Editing a minibinder against a Pectinatus VRR-NUC protein

The target was a VRR-NUC domain-containing protein from Pectinatus. Its binding site was a largely hydrophobic stretch of beta strands, bordered by loops and the end of a helix.

Target sequence, possibly one domain of the protein: MLERDLEHKFKKEVQKRLNAFVWKFVSPGIAGVPDRLVILPNGRCIFAELKKEGETLRPLQLYRRQQLQKMGMAVWVIDSNEKIREFINAYKV

Starting binder, 90 residues: MKKENLSKKFTAENFEKAMKKFAKLAEKKGKGKDDVLKLLKQILLSIEKNLVEAYEEEDGDDGGSEAQAKFMKDVAKAVKKLIKKLKKKS

This is the structural model for those sequences.
């Protein structure tokens, strides 16, 4: 499955099932940041990195995830339909 | 979509509260104000980029995108306020 297909499914399912917004996370000039910013109805921000199945985070992506996690932000790697379901289950009310 | 669900779910006030709590926790965990400000600026840029794209992608659609655009504008205002407050306090 192409990464774009997974991205589309993640946005569609998360917005529908969690009643959330899924926005592109834009960071000009800074590499390795997560692809998506999820806004939950309670106002929480969750970051998500979309990857092809079988791919892992590159070293710079790992570093950026650690920076965000140290500040208290959740960062998910979404590489499958199963991860989409796990994400939804983690934040479903 | 029912009105009571919308008023409960997506308020800029909820977002502002969550971001204030995040900023306080990040400072307590020993991360500097500069790191928190950088992240808030990145979030603000992302909101503004998605706001432009929402208008472009939904041009010619029925007015559903206007409600989302208003929420995004209110959220952007909340982030700008928080950035300004953090710069002044420290």

The binder's first helix lay against target Pro41, Ile39, Cys45 and Met73. Its second ran along target Trp23 to Pro28, and its third covered target Phe21 and Trp23. All structures and binding outcomes here were predicted by computer, and none was measured. Each variant was built on the best design so far, called the baseline, and compared with it.

The first variant combined Leu39Ser and Leu45Phe in the second helix. Binder Leu39 had rested against target Leu68, Met71 and Met73, and binder Leu45 against target Pro28. The variant scored far below the baseline, with no reliable placement on the target. Serine probably left a hydrophobic patch poorly covered, although the bulkier phenylalanine may also have interfered.

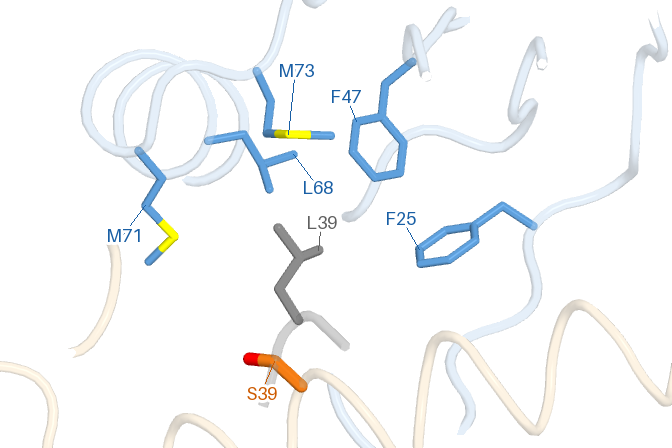
Leu39Ser near target Leu68, Met71 and Met73, with the old side chain gray, the new one orange and target residues blue. Throughout, dashed lines are the polar contacts of just the one model drawn; only those that persist from model to model count as bonds in the text.

Phe10Leu and Asn50Ala came next. Binder Phe10, in the first helix, had touched target Asn19, Ala20, Phe21 and Pro41. Binder Asn50, in the second, had met target Trp23 and hydrogen-bonded to the backbone of target Lys24. This pair scored far below the baseline and left the binding arrangement uncertain. Alanine's side chain cannot hydrogen-bond, and leucine offers less surface than an aromatic ring, so either loss could have mattered.

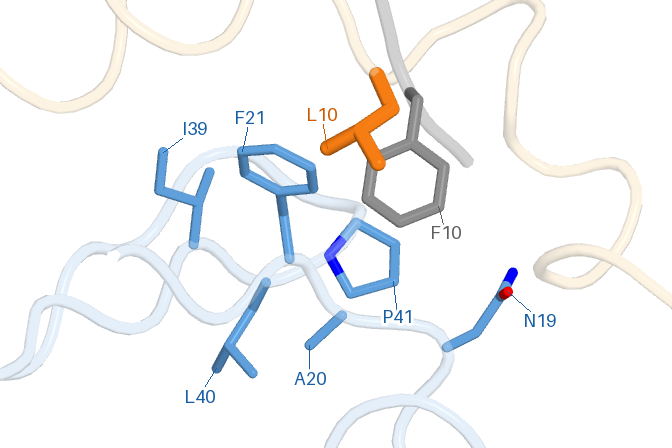
Phe10Leu beside target Asn19, Ala20, Phe21 and Pro41.

Lys29Leu changed a first-helix residue that only grazed target Lys70, while Glu53Tyr changed a second-helix residue that formed a salt bridge with target Lys24. Together they scored far below the baseline, and no dependable complex emerged. Losing the charge pair was a plausible cause, but neither edit was tested alone.

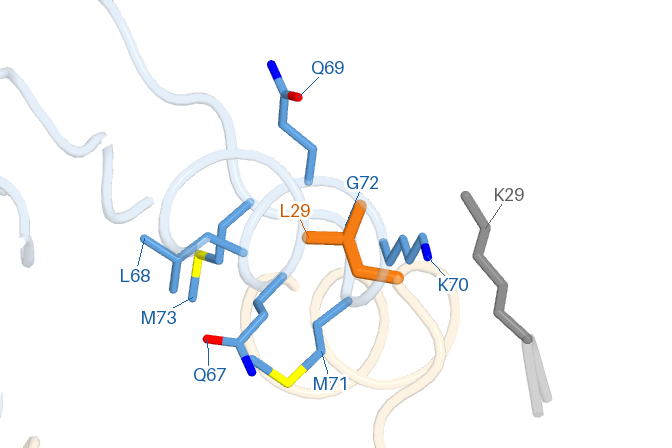
Lys29Leu near target Lys70 and Met71.

Phe15Glu was paired with Ser46Asp. From the first helix, binder Phe15 had covered target Ile39 and Cys45. From the second, binder Ser46 had touched target Phe25 and hydrogen-bonded to the backbone of target Val26. The result scored far below the baseline and could not be placed with confidence. Burying a charge means stripping away its water, a cost both carboxylates probably faced.

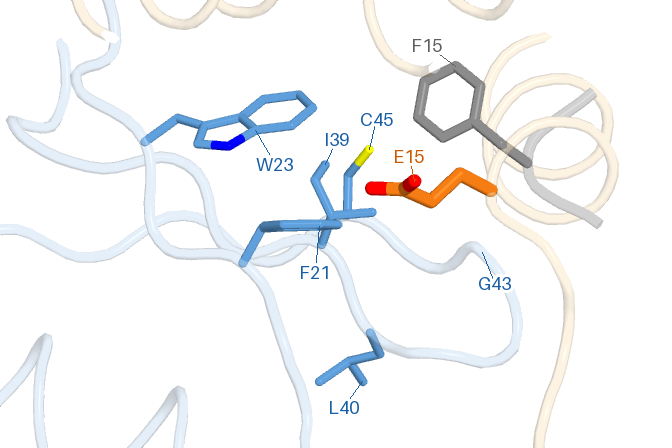
Phe15Glu facing target Ile39 and Cys45.

Met1Asn and Lys3Phe altered the binder's N-terminus and the start of its first helix, where neither old residue made lasting target contact. This variant scored above the baseline, and both edits were carried forward. The new residues also lacked steady contacts, but binder Ile43 now reached target Leu37, and binder Phe71 reached target Ile39. Any benefit was presumably indirect, and the contacts did not reveal which edit supplied it.

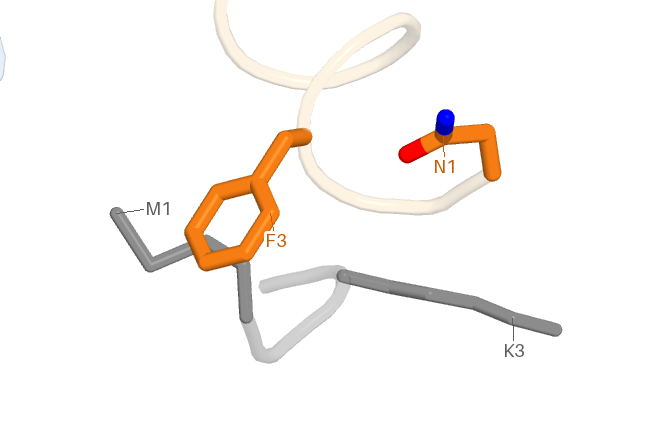
Met1Asn and Lys3Phe, with no target residue near enough to be drawn.

Leu39Tyr replaced the leucine lying against target Leu68 and Met71. It scored below the baseline. Tyrosine kept both partners, reached target Val33 and hydrogen-bonded to target Gln67. Meanwhile, binder Asn14 lost its hydrogen bond to the backbone of target Pro41, and binder Ala18 and Met19 lost touch with target Gly43 and Met73, respectively. The larger ring may have levered the first helix away, paying for local gains with losses elsewhere.

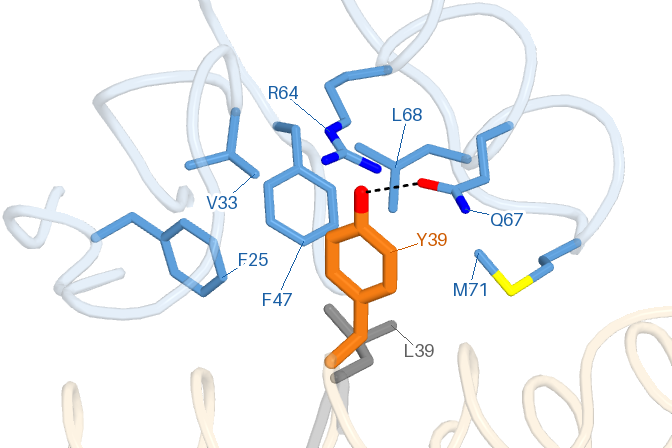
Leu39Tyr among target Val33, Gln67, Leu68 and Met71.

Ser46Thr added a methyl group to the serine that touched target Phe25 and bonded to the backbone of target Val26. The variant scored below the baseline. Threonine kept only the Phe25 contact, and the binder shifted. Binder Phe15, Val36 and Ile43 gained contacts, while Asn14, Ala18 and Met19 lost the same ones as with Leu39Tyr. A branched side chain probably could not position its hydroxyl so close to the target backbone.

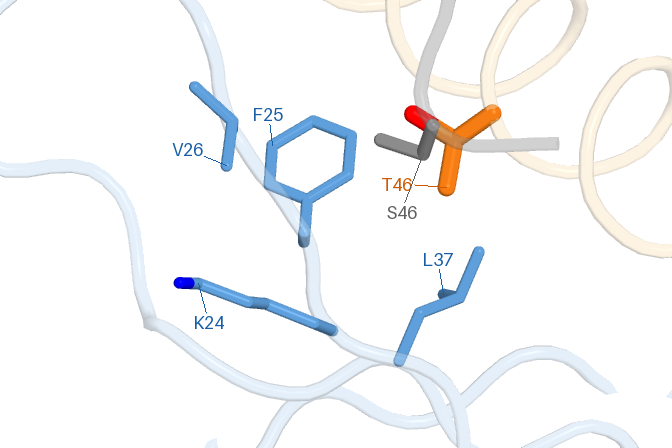
Ser46Thr beside target Phe25 and Val26.

Thr11Val in the first helix and Glu57Gln in the second changed residues with no persistent target partners. The pair scored far below the baseline, without a trustworthy binding geometry. The interface contacts offered no explanation.

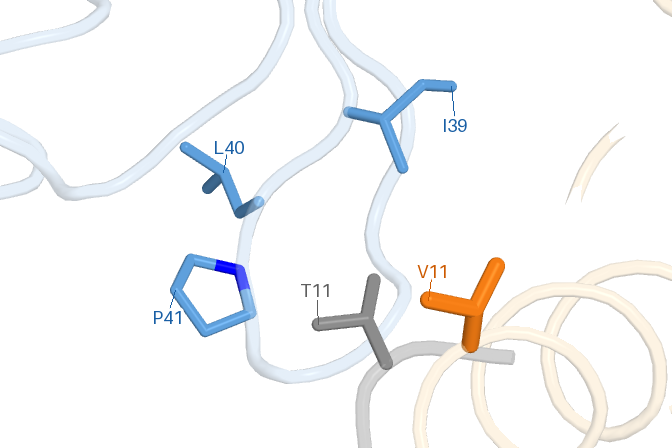
Thr11Val near target Ile39, Leu40 and Pro41.

Ser46Tyr and Asn50Trp replaced the residues hydrogen-bonded to the target backbone at Val26 and Lys24, respectively. This combination scored far below the baseline, and its position on the target was unresolved. Large rings probably could neither fit where the helix approached the backbone nor reproduce those bonds.

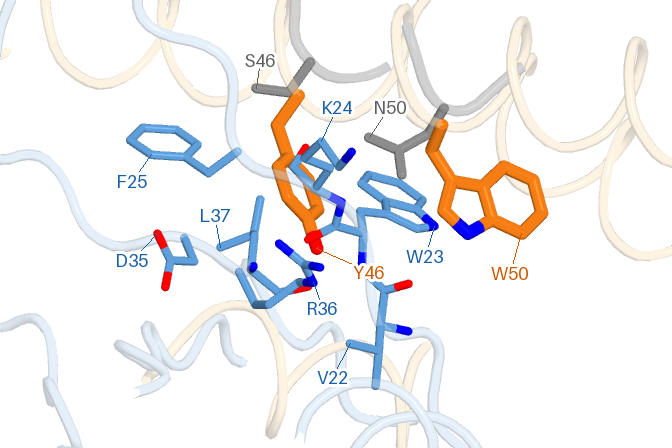
Ser46Tyr and Asn50Trp near target Trp23, Lys24 and Phe25.

Phe15Asn exchanged the ring over target Ile39 and Cys45 for a small amide. On its own, it scored far below the baseline and gave no convincing complex. Since asparagine is neutral, buried charge was not needed to disrupt this spot. Both it and the earlier glutamate were consistent with a need for hydrophobic bulk.

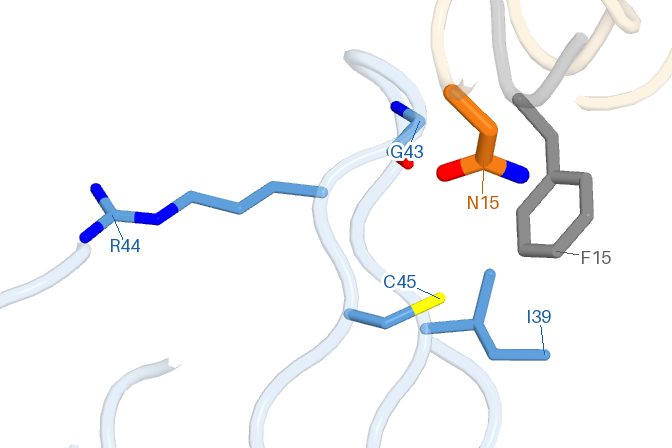
Phe15Asn facing target Ile39, Gly43 and Cys45.

Asn50Gly removed the side chain that touched target Trp23 and bonded to the backbone of target Lys24. The variant scored far below the baseline, with no reliable placement. Glycine, alanine and tryptophan all lack asparagine's amide, suggesting that its hydrogen bond mattered, though glycine may also have loosened the helix.

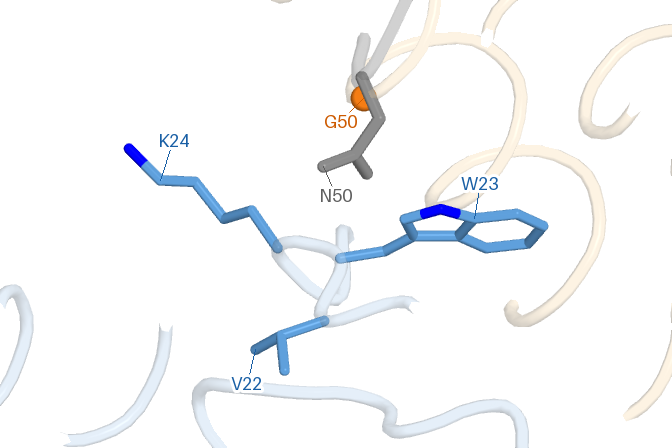
Asn50Gly beside target Trp23 and Lys24.

Phe22Ile altered a first-helix residue spanning target Met71 and Met73. It scored below the baseline. Isoleucine reached only Met73, and binder Met19, Leu39 and Asn50 lost packing against target Met73, Leu68 and Lys24, respectively. Methionine packs well against aromatic rings, and the shorter, branched side chain was probably a poorer bridge between the two.

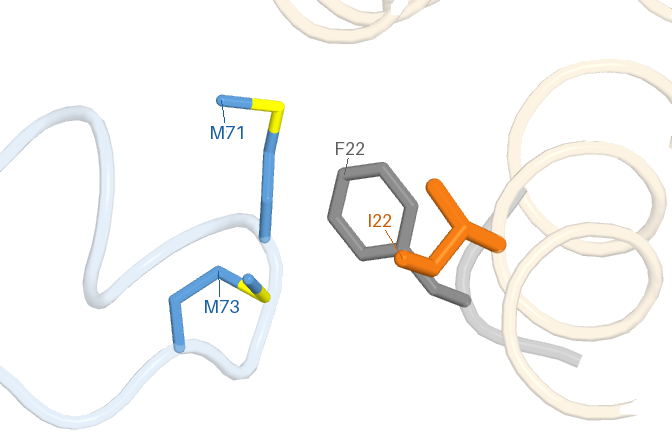
Phe22Ile next to target Met71 and Met73.

Leu39Val and Lys49Arg both lay in the second helix, where the leucine had touched target Leu68 and Met71, and the lysine target Val26. Together they scored below the baseline. Both new residues kept those partners, and the only loss was the packing of binder Asn50 against target Lys24. Valine may have filled its space less well, but the contacts explained little.

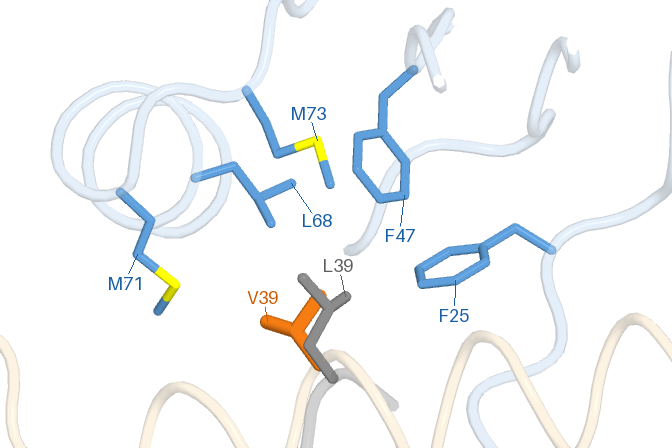
Leu39Val near target Leu68, Met71 and Met73.

Gln42Arg and Ile47Thr changed second-helix residues that leaned on target Phe25 and Trp23, respectively. The variant scored far below the baseline and had no well-defined binding mode. Either a new charge beside the phenylalanine or a smaller, more polar neighbor for the tryptophan could have been responsible.

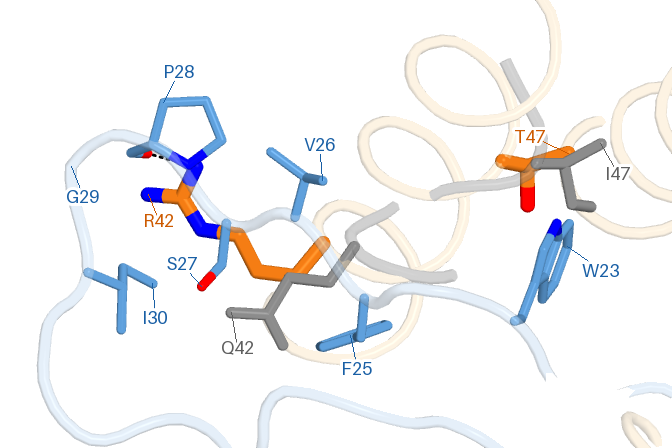
Gln42Arg and Ile47Thr along target Trp23, Phe25 and Ser27.

Phe71Leu replaced the third-helix ring nestled among target Phe21, Trp23 and Ile39. This single edit scored far below the baseline, leaving the complex uncertain. Leucine is also hydrophobic, so the ring's size and flat shape probably mattered beside the target's aromatic residues.

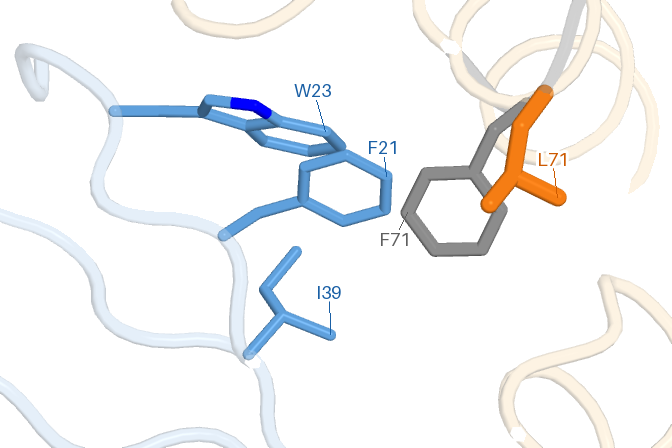
Phe71Leu among target Phe21, Trp23 and Ile39.

Phe10Tyr came with Lys31Asp, in the loop after the first helix. In the baseline, the phenylalanine touched target Pro41 and the lysine touched target Met71. The pair scored below the baseline, and its placement was too doubtful to assign contacts. The added hydroxyl or a carboxylate near methionine may have been unfavorable.

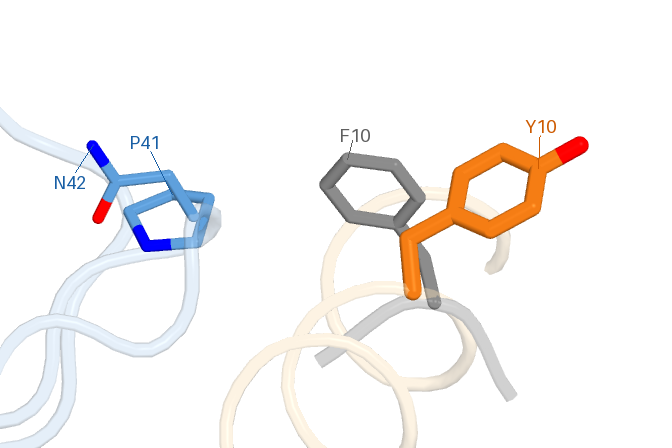
Phe10Tyr beside target Pro41 and Asn42.

Thr11Met lengthened a first-helix residue that had no steady hold on the target. It scored above the baseline and was carried forward. Methionine reached target Phe21, Ile39, Leu40 and Pro41, and binder Lys8 also met target Phe21. In exchange, binder Phe10, Ile43 and Asn50 lost packing against target Pro41, Leu37 and Lys24, respectively. The long, flexible side chain probably covered hydrophobic surface beyond the reach of threonine or the valine tried earlier.

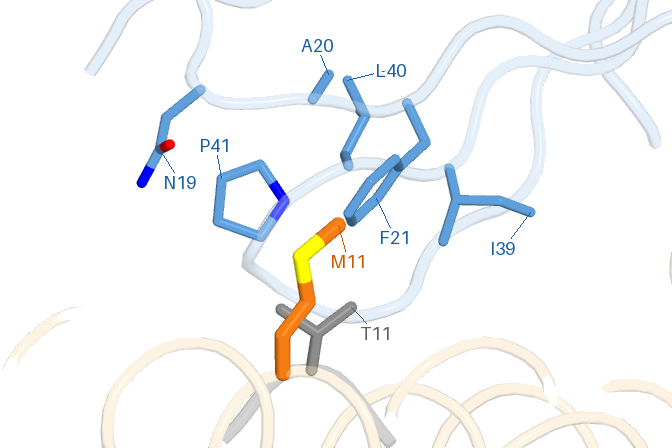
Thr11Met near target Phe21, Ile39, Leu40 and Pro41.

Lys31Ile was combined with Met72Ala. The binder's loop lysine had lain against target Lys70 and Met71, and its third-helix methionine against target Trp23. Scoring above the baseline, this variant took its place. Both new residues kept those partners, and binder Phe71 regained contact with target Ile39. Isoleucine may have relieved repulsion from target Lys70 while offering nonpolar surface that the earlier aspartate lacked. Alanine may have let the third helix settle closer, and the two effects could not be separated.

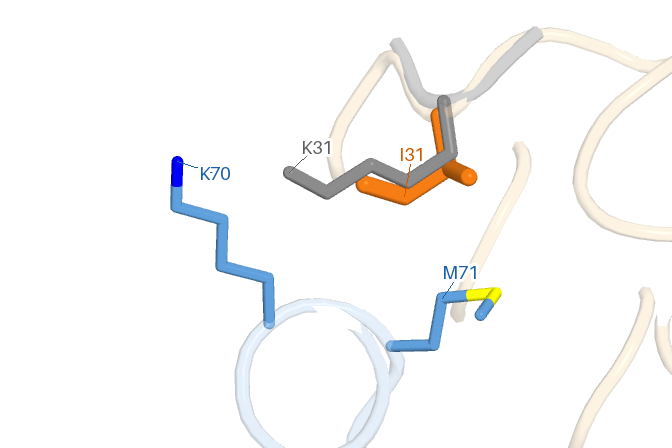
Lys31Ile beside target Lys70 and Met71.

The best design overall carried Met1Asn, Lys3Phe, Thr11Met, Lys31Ile and Met72Ala. It scored far above the starting design, and its interface was predicted with confidence.

Final binder: NKFENLSKKFMAENFEKAMKKFAKLAEKKGIGKDDVLKLLKQILLSIEKNLVEAYEEEDGDDGGSEAQAKFAKDVAKAVKKLIKKLKKKS

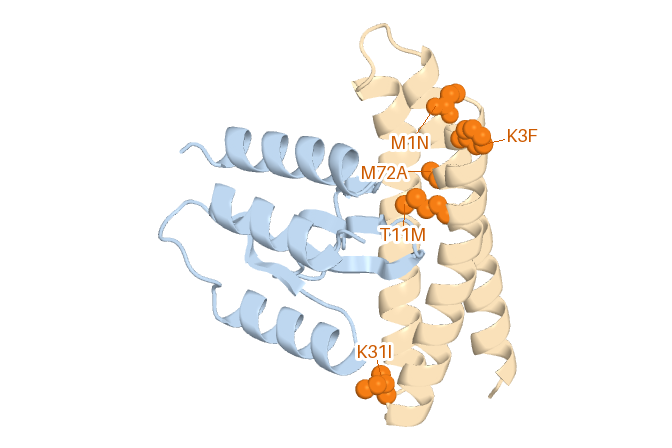
The final complex, with the target pale blue, the binder pale orange and side chains that differ from the start as orange spheres.

The predictions favored a binder that covered this target's hydrophobic surface with well-fitted side chains. Over the strands, that meant binder Phe15 on target Ile39 and Cys45, binder Phe71 among target Phe21, Trp23 and Ile39, and a long nonpolar residue such as binder Met11 reaching target Phe21 and Pro41. Around target Met71 and Met73, they favored an aromatic ring at binder position 22 and a medium-sized leucine at 39. A nonpolar residue at binder position 31 and a small one at 72 were favored as a pair.

Along the target backbone at Lys24 and Val26, the predictions favored compact hydrogen-bonding partners, binder Asn50 and Ser46. The salt bridge from binder Glu53 to target Lys24 and the packing of binder Gln42, Leu45 and Ile47 also seemed worth keeping, though only paired edits tested them. For predicted binding, the changes to avoid were polar residues on the hydrophobic patches, smaller replacements for the rings at binder positions 15, 22 and 71, extra bulk at 39, and anything that sacrificed the hydrogen bonds from 46 and 50.